# Mutating an antibody Fv against a DUF2164 protein

The target is a bacterial DUF2164 domain-containing protein.

Target sequence: MKKRSVLDTITLEKAERETLIAEIQTYFSVERDEVLGTIAADMILDFFLDTLGKVTYNKALSDSKYWFQKRLEEISYDYDLLYKKGRS

Starting Fv, numbered sequentially along each chain: VH: EVQLVESGPGLVQPSQSLSITCTVSGFSLTDYSVHWVRQSPGKGLEWLGVIYKSGTTSYNAAFISRLSITKDNSKSQVFFKMNSLQPNDTAVYYCDRRVGGGQNIAYWGQGTLVTVSA VL: DVLMTQSPLSLPVSLGDQASISCRSSQTTQLILANAAIEWYLQKPGQSPKLLIYKLSKRAYGVPDRFSGSGSGTDFTLKISRVEAEDLGVYYCFQRLPTSKTFGGGTKLEIK

Backbone model:
Amino acid sequence: MKKRSVLDTITLEKAERETLIAEIQTYFSVERDEVLGTIAADMILDFFLDTLGKVTYNKALSDSKYWFQKRLEEISYDYDLLYKKGRS
Amino acid sequence: EVQLVESGPGLVQPSQSLSITCTVSGFSLTDYSVHWVRQSPGKGLEWLGVIYKSGTTSYNAAFISRLSITKDNSKSQVFFKMNSLQPNDTAVYYCDRRVGGGQNIAYWGQGTLVTVSA
Amino acid sequence: DVLMTQSPLSLPVSLGDQASISCRSSQTTQLILANAAIEWYLQKPGQSPKLLIYKLSKRAYGVPDRFSGSGSGTDFTLKISRVEAEDLGVYYCFQRLPTSKTFGGGTKLEIK
Repeated sequence: MKKRSVLDTITLEKAERETLIAEIQTYFSVERDEVLGTIAADMILDFFLDTLGKVTYNKALSDSKYWFQKRLEEISYDYDLLYKKGRS
Repeated sequence: EVQLVESGPGLVQPSQSLSITCTVSGFSLTDYSVHWVRQSPGKGLEWLGVIYKSGTTSYNAAFISRLSITKDNSKSQVFFKMNSLQPNDTAVYYCDRRVGGGQNIAYWGQGTLVTVSA
Repeated sequence: DVLMTQSPLSLPVSLGDQASISCRSSQTTQLILANAAIEWYLQKPGQSPKLLIYKLSKRAYGVPDRFSGSGSGTDFTLKISRVEAEDLGVYYCFQRLPTSKTFGGGTKLEIK
């Protein structure tokens, strides 16, 4: 398998995956009075990871980047205070 | 009008099988699942199993070895069969249509008393 | 697997009182939707159980707004803001997880 395809996907720990499969099965039970098999729930999870997961992942990156940019601006301002003041 | 009606034998001898028919009206068994519950003095309400609209079944683990639920969609009937009855299986048996699919109401049959002689 | 423990077993009240019935699930899972799997039923003598609350806090058809459900984690509560004579009977909680569908042992609401 290519390393690049692994980097383009959101991966979950086994336990996280099992928990989300159970959440999906619970949704169908509660909302629809239906049984959903583990394989079908796993396919639905992969669908959401490929769609909603990527959107939320990128949103988190954007928010984190904004925070870092703001901190870098503050550090740059503080750095300017290190300059020695001249006679002018 | 949605209605579920249980029809059972009343009295069963120990180690015999119990058969109950749930006849439904006002809805199709291809659209809704039907659940089975019993009520006894010793254990209160117990969920026993379900037959889903697809025909797939799920059973309470405590009963799975002796319980079978089937249906005939065209006759609007659900069939409940439990083997190897003992006196502690004496209970009122219900079939019900649970809340789900955007509905805010559940429908229960009146129940049928099954007594297993001691 | 999952045990639903109700308390109290008997709740004597005067008409017009507020009543509170508790239900605890032995399920320790971190499922977010486990809370949404909670239902409450009332059974009057000689009648079938009647759904009061589903999806933790939603009132079923025809259920008065004096009934409310709440809870989080493993602890769930049914409250009746002003008990009326028609509210007397046995209350059951129910958790409807895919792997386990379990009733509580019941709480009898009765007149002092």

All structures and binding outcomes here are computed, and none has been tested by experiment.

## VH G101A and VL L31F/R96Y

The mutant VH G101A with VL L31F/R96Y is predicted to bind more weakly than the starting Fv, which stays the parent. It has no reliable pose, so we can only consider the old contacts. VH G101 hydrogen-bonds backbone to backbone with target E31, and VL L31 lies against target A22 and E23. VL R96 hydrogen-bonds with target S29 and forms a salt bridge with target D33, which tyrosine cannot replace.

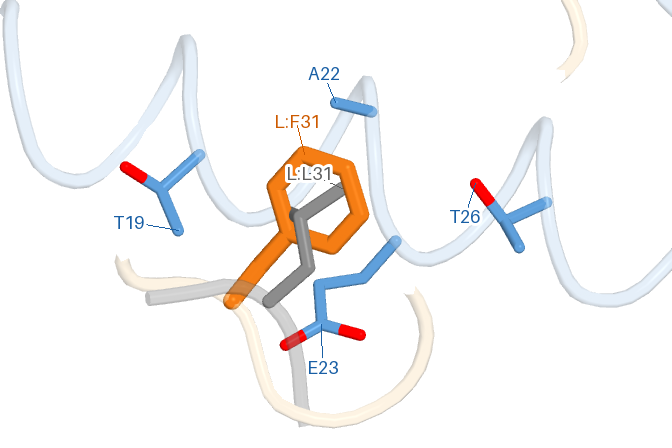
VL L31F beside target T19, A22, E23 and T26, with the old side chain gray, the new one orange and target residues blue. Only one of the repeated predictions is pictured each time, with dashes for its possible hydrogen bonds; the discussion ignores those that don't recur across predictions.

## VH Y52D and VL A37F/L97Y

VH Y52D with VL A37F/L97Y is predicted to be neutral and is not kept. The pose shifts. VH Y52 covered target D33, E34 and V35, whereas aspartate holds only V35, adding a hydrogen bond to its backbone. VH H35 also loses target D33. In exchange, VL F37 reaches target T26 and V30, and VL Y97 reaches target A22, so gains and losses may cancel.

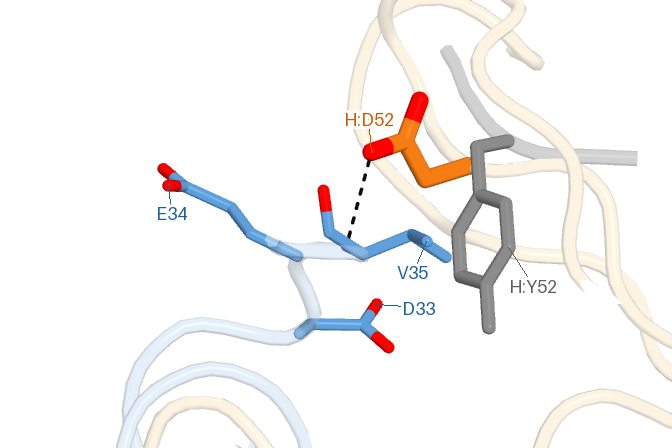
VH Y52D with target D33, E34 and V35.

## VH Y52E/K53F and VL L31V

With VH Y52E/K53F and VL L31V, the modelled interface deteriorates, and no pose can be trusted. Phenylalanine cannot form the salt bridge from VH K53 to target E34, and VH E52 brings negative charge toward an already acidic loop. Valine also shortens the side chain at VL 31. Any of these could contribute.

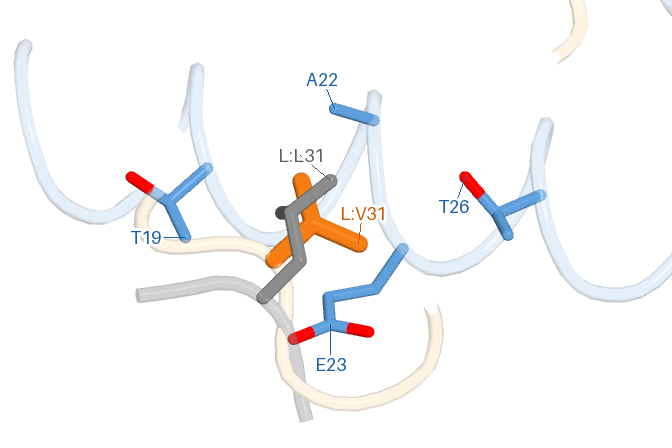
VL L31V near target T19, A22, E23 and T26.

## VH T56V/G100R and VL Q30G

The combination of VH T56V/G100R and VL Q30G is predicted to bind more tightly and becomes the parent. In CDR-H3, VH G100 only grazed target E31, while arginine lies against target R32. Its length adds contact surface, and its charge may suit the surrounding acidic residues, although no salt bridge appears. VH V56 meets target V35 as threonine did, and VL G30 gives up a marginal contact with target E23.

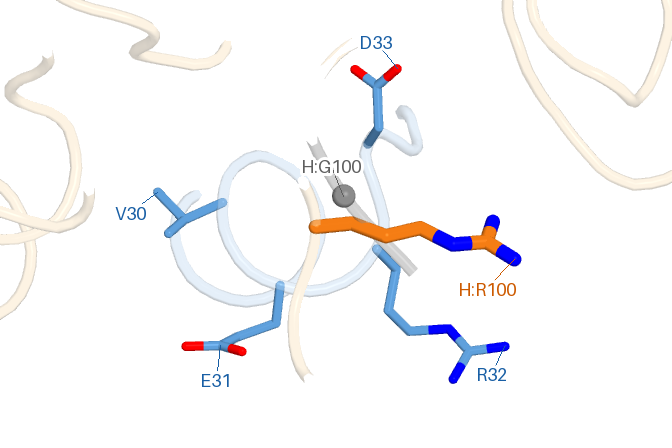
VH G100R with target V30, E31, R32 and D33.

## VH V56T and VL A36S/L97I/P98Q

The modelled interaction gets stronger with VH V56T and VL A36S/L97I/P98Q, and all are carried forward. In CDR-L3, VL P98 rested against target Q25, T26 and S29. Glutamine contacts target A22 and Q25, hydrogen-bonds to Q25, and bonds through its backbone to target T26, plausibly using the amide hydrogen that proline lacks. The other mutated residues make only faint contact.

Elsewhere, VH R100 reaches target D33, VH G101 gains a backbone bond with target V30, and VL L31 meets target T19. VL Q98 is the likeliest contributor, though it is not tested alone.

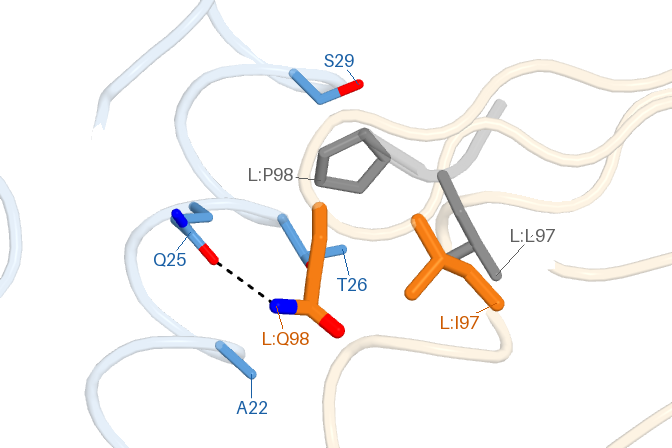
VL L97I/P98Q with target A22, Q25, T26 and S29.

## VH S33K and VL L33I/S36A

VH S33K with VL L33I/S36A is predicted to be strongly deleterious, leaving no dependable pose. In the parent, VL L33 lies along target E23, T26 and Y27, where a β-branched isoleucine may fit poorly. Lysine may likewise crowd the spot where the small VH S33 bonds to the backbone of target D33. VL S36 only brushed target V30.

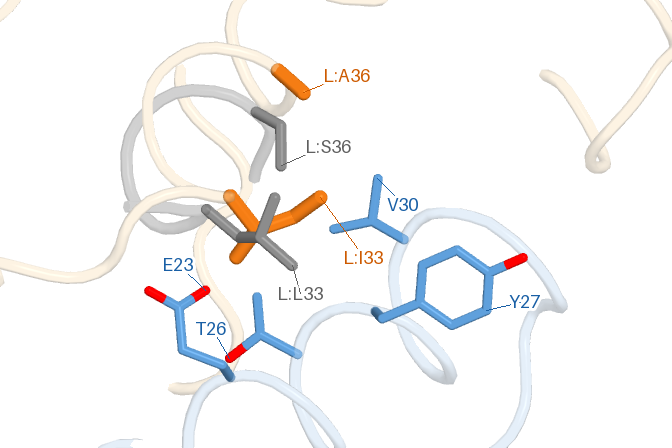
VL L33I/S36A near target E23, T26, Y27 and V30.

## VH K53H/R100I and VL R96Q

Combining VH K53H/R100I with VL R96Q makes the modelled interaction much weaker. VH H53 hydrogen-bonds to target E34 where lysine made a salt bridge, and VH I100 keeps target D33 but loses target R32. VL Q96 still contacts target S29 and V30 but has no salt bridge to D33. Removing so much positive charge opposite acidic residues is the probable cause.

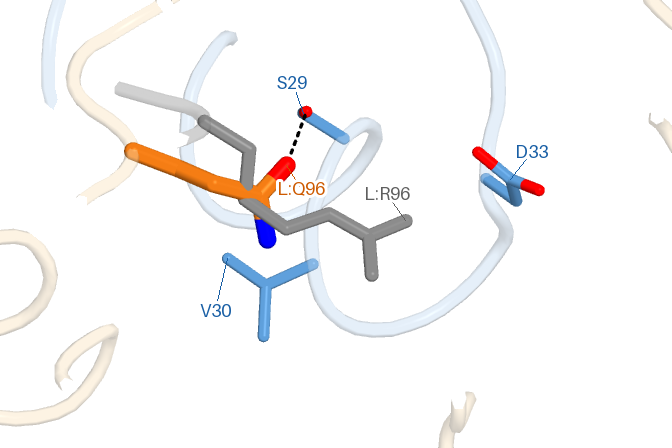
VL R96Q with target S29, V30 and D33.

## VH Y52L and VL G30Y/A37I/K101Q

Predicted binding is far weaker for VH Y52L with VL G30Y/A37I/K101Q. Leucine retains target E34 and V35 but misses target D33, which the tyrosine reached. The bulkier VL Y30 and I37 make only glancing contact, and VL Q101 loses a faint one with target S29. The unmutated VL Q98 also loses target A22 and its hydrogen bond to target Q25, so the damage seems to spread.

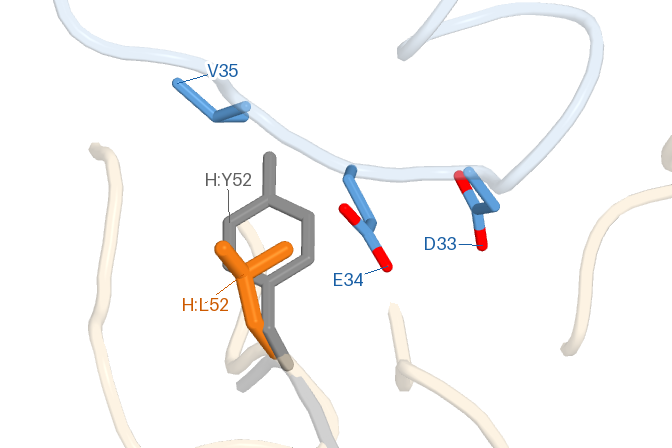
VH Y52L with target D33, E34 and V35.

## VH G101A and VL I32P/A37N

For VH G101A with VL I32P/A37N, the modelled interface deteriorates sharply and no credible pose emerges. The parent pairs the backbone of VH G101 with target V30 and E31, and that of VL I32 with target E23. Alanine restricts conformations open to glycine, and proline removes an amide hydrogen, so either could break these bonds. VL A37 was peripheral.

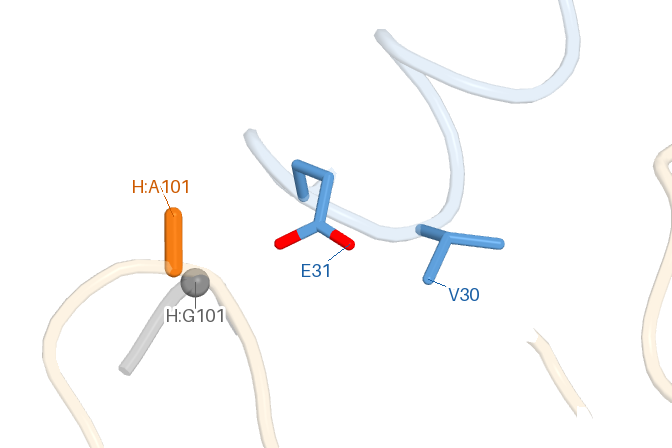
VH G101A beside target V30 and E31.

## VH S33A/K53Q and VL A37V

The mutant VH S33A/K53Q with VL A37V is predicted to bind more weakly. VH A33 loses the serine's hydrogen bond to the backbone of target D33. VH Q53 trades the salt bridge with target E34 for a bond to the backbone of target R32, perhaps a poor exchange. VL V37 remains marginal, and VH G101 loses its bond with target V30.

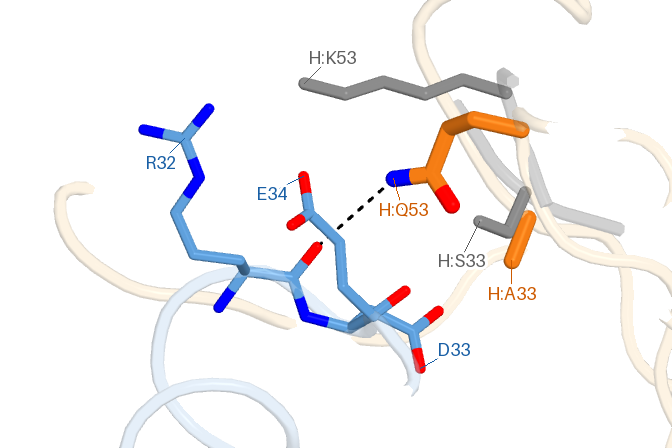
VH S33A/K53Q with target R32, D33 and E34.

## VL L33S/A37R/T99I

VL L33S/A37R/T99I is predicted to be highly deleterious. Serine gives up the leucine's backbone bond to target E23 and its contacts with target T26 and Y27. VL I99 loses target V35, and VH H35 loses target D33. VL R37 does gain a salt bridge with target E23 and contact with T26, but these apparently cannot compensate.

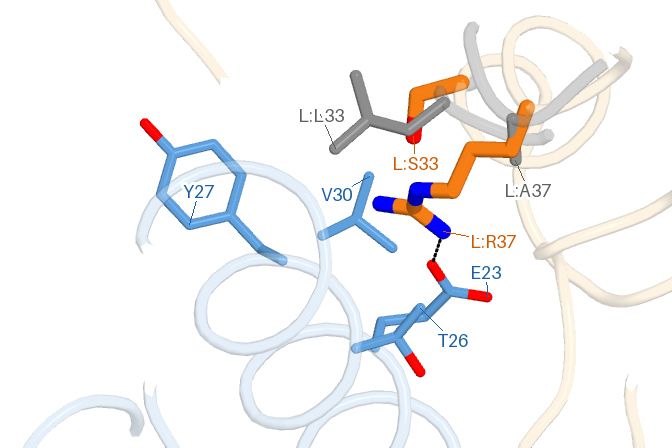
VL L33S/A37R with target E23, T26, Y27 and V30, the parent superposed on the new pose.

## VH R100S and VL G30L/Q98P/T99N

The modelled interaction gets much weaker with VH R100S and VL G30L/Q98P/T99N. VH S100 only skims the surface where arginine met target R32 and D33. VL P98 still touches target Q25 and T26, but without glutamine's hydrogen bonds. VL N99 loses target V35, and VL L30 finds no lasting contact. The mutant thus undoes contacts that accompanied the earlier gains.

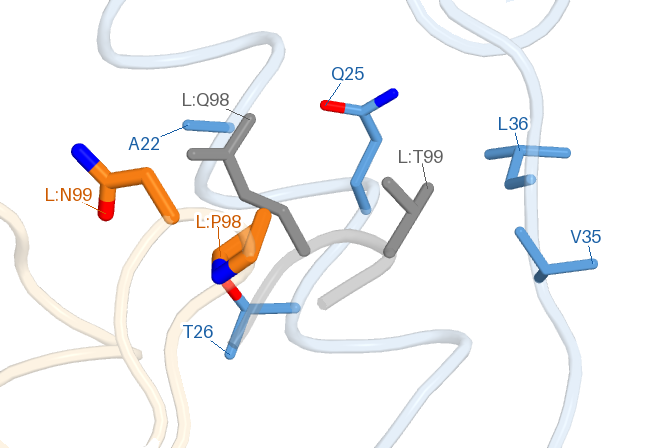
VL Q98P/T99N with target A22, Q25, T26, V35 and L36.

## VH K53N and VL L33F/I97H

VH K53N with VL L33F/I97H is predicted to bind far more weakly. VL F33 keeps the backbone bond to target E23 and extends to target V30 and E31, and VL H97 hydrogen-bonds to target T26. However, VH N53 loses the salt bridge with target E34, VH G101 its bond with target V30, and VL Q98 its bond to target Q25. The larger side chains may gain contacts at the expense of the overall fit.

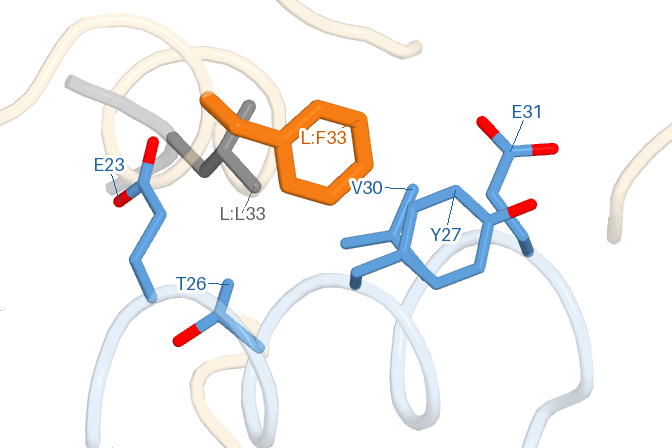
VL L33F with target E23, T26, Y27, V30 and E31.

## VH S58M and VL I32Y/K55R

With VH S58M and VL I32Y/K55R, the modelled interface deteriorates markedly. In CDR-L2, VL R55 preserves the lysine's contact with target V30 and salt bridge with target E31, and VH M58 stays marginal at target V35. The clearer losses are the backbone bonds from VL 32 to target E23 and from VH G101 to target V30, which suggests that the loops sit less well.

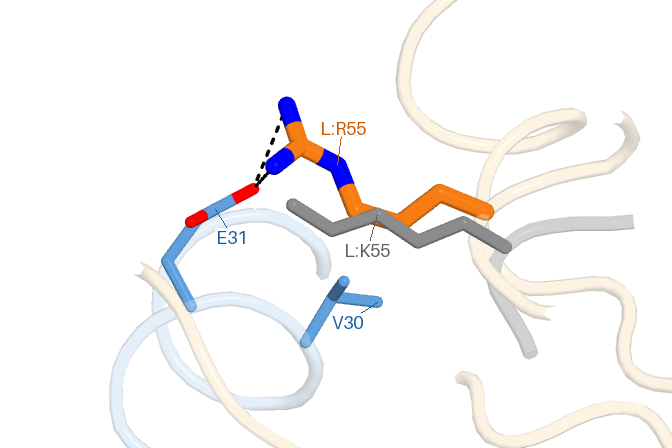
VL K55R with target V30 and E31.

## VH K53N and VL I32W/L33R

The set VH K53N and VL I32W/L33R is predicted to be strongly deleterious. The mutated VL residues keep their backbone bonds to target E23, and the tryptophan adds contact with it. VL R33, however, loses target T26 and forms no salt bridge, while VH N53 again gives up the one with target E34. These losses may outweigh the added surface.

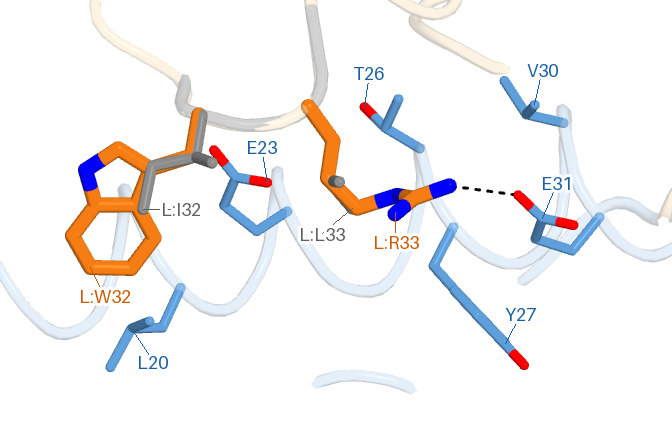
VL I32W/L33R with target L20, E23, T26, Y27, V30 and E31.

## VH Y52F and VL L33N/R96Q

Much weaker binding is predicted for VH Y52F with VL L33N/R96Q, and the pose is too uncertain to read. VH F52 lacks only the hydroxyl. The larger chemical changes are a polar VL N33 where leucine met target T26 and Y27, and a neutral VL Q96 where arginine paired with target D33, though their effects cannot be separated.

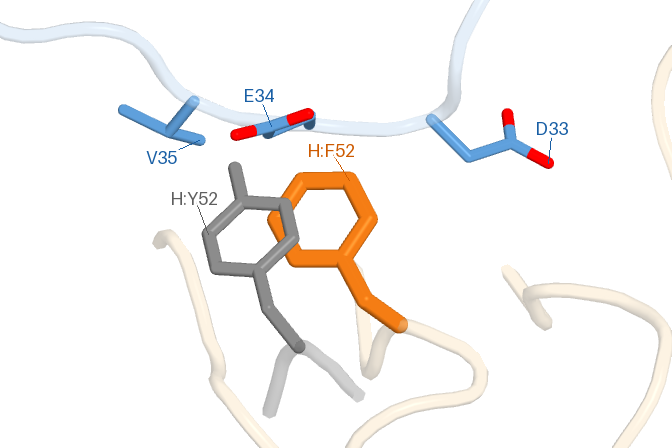
VH Y52F near target D33, E34 and V35.

## VH R100G and VL Q98P/T99G

Under VH R100G and VL Q98P/T99G, the modelled interaction weakens greatly. The glycines give up target R32 and D33 at VH 100 and target V35 at VL 99. Proline again lacks the hydrogen bonds to target Q25 and T26. This second loss on removing VH R100 and VL Q98 together supports their value, without ranking them.

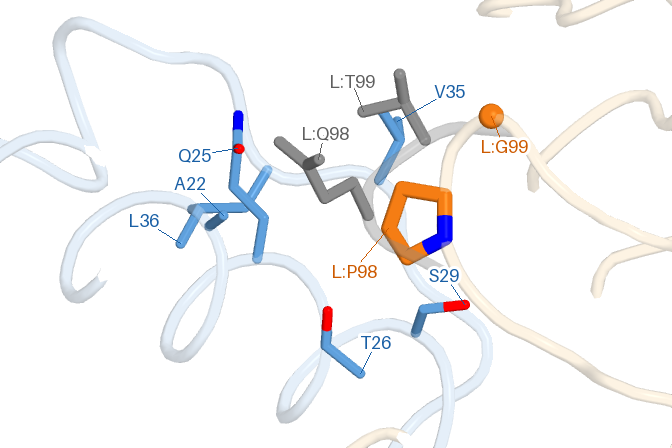
VL Q98P/T99G with target A22, Q25, T26, S29, V35 and L36.

## VH S33A and VL G30V/T99N

VH S33A with VL G30V/T99N is predicted to be beneficial and becomes the parent. VL N99 keeps the threonine's contact with target V35, and its amide adds a hydrogen bond to the backbone of target L36. VH A33 loses its bond to target D33, and VL V30 makes no persistent contact. Asparagine is the plausible source of the gain, but it made no steady contact in the earlier mutant with VH S100 and VL P98, so it seems to depend on context.

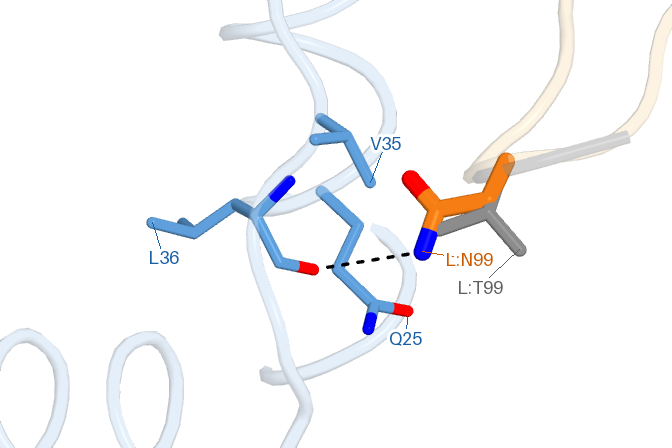
VL T99N with target Q25, V35 and L36.

## The resulting Fv

The best design carries VH S33A/G100R and VL Q30V/A36S/L97I/P98Q/T99N. It is predicted to bind far more tightly than the starting Fv, with moderate confidence in the modelled interface.

Final sequence: VH: EVQLVESGPGLVQPSQSLSITCTVSGFSLTDYAVHWVRQSPGKGLEWLGVIYKSGTTSYNAAFISRLSITKDNSKSQVFFKMNSLQPNDTAVYYCDRRVRGGQNIAYWGQGTLVTVSA VL: DVLMTQSPLSLPVSLGDQASISCRSSQTTVLILANSAIEWYLQKPGQSPKLLIYKLSKRAYGVPDRFSGSGSGTDFTLKISRVEAEDLGVYYCFQRIQNSKTFGGGTKLEIK

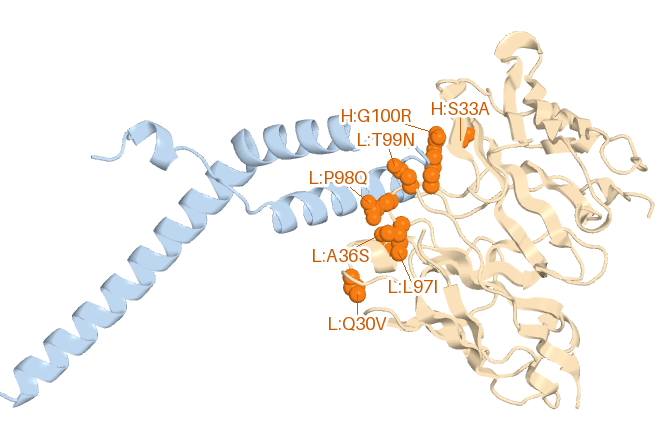
The final complex, with the target pale blue, the Fv pale orange and side chains that differ from the start as orange spheres.

## What this target wants

Since mutations always come in groups, preferences at single positions are inferences. At the target's acidic helix end and loop, the predictions favor positive charge: VL K55 for E31, VL R96 for D33 and VH K53 for E34. They also favor histidine at VH 35 for target D33, arginine at VH 100 against target R32 and D33, and tyrosine at VH 52 along the loop, although one mutant with aspartate there is neutral.

Along the target helix, they favor aliphatic VL L31, I32 and L33, with the backbone of the last two bonded to target E23. In CDR-L3 they favor amide side chains, VL Q98 for target Q25 and VL N99 for the backbone of target L36. Glycine at VH 101 appears to suit backbone pairing with target V30 and E31.

The predictions argue against neutralizing VH K53 or VL R96, shortening VH R100, placing proline at VL 32 or 98, and replacing VL L33. New contacts from larger side chains bring no predicted gain when the existing salt bridges and backbone bonds are lost along the way.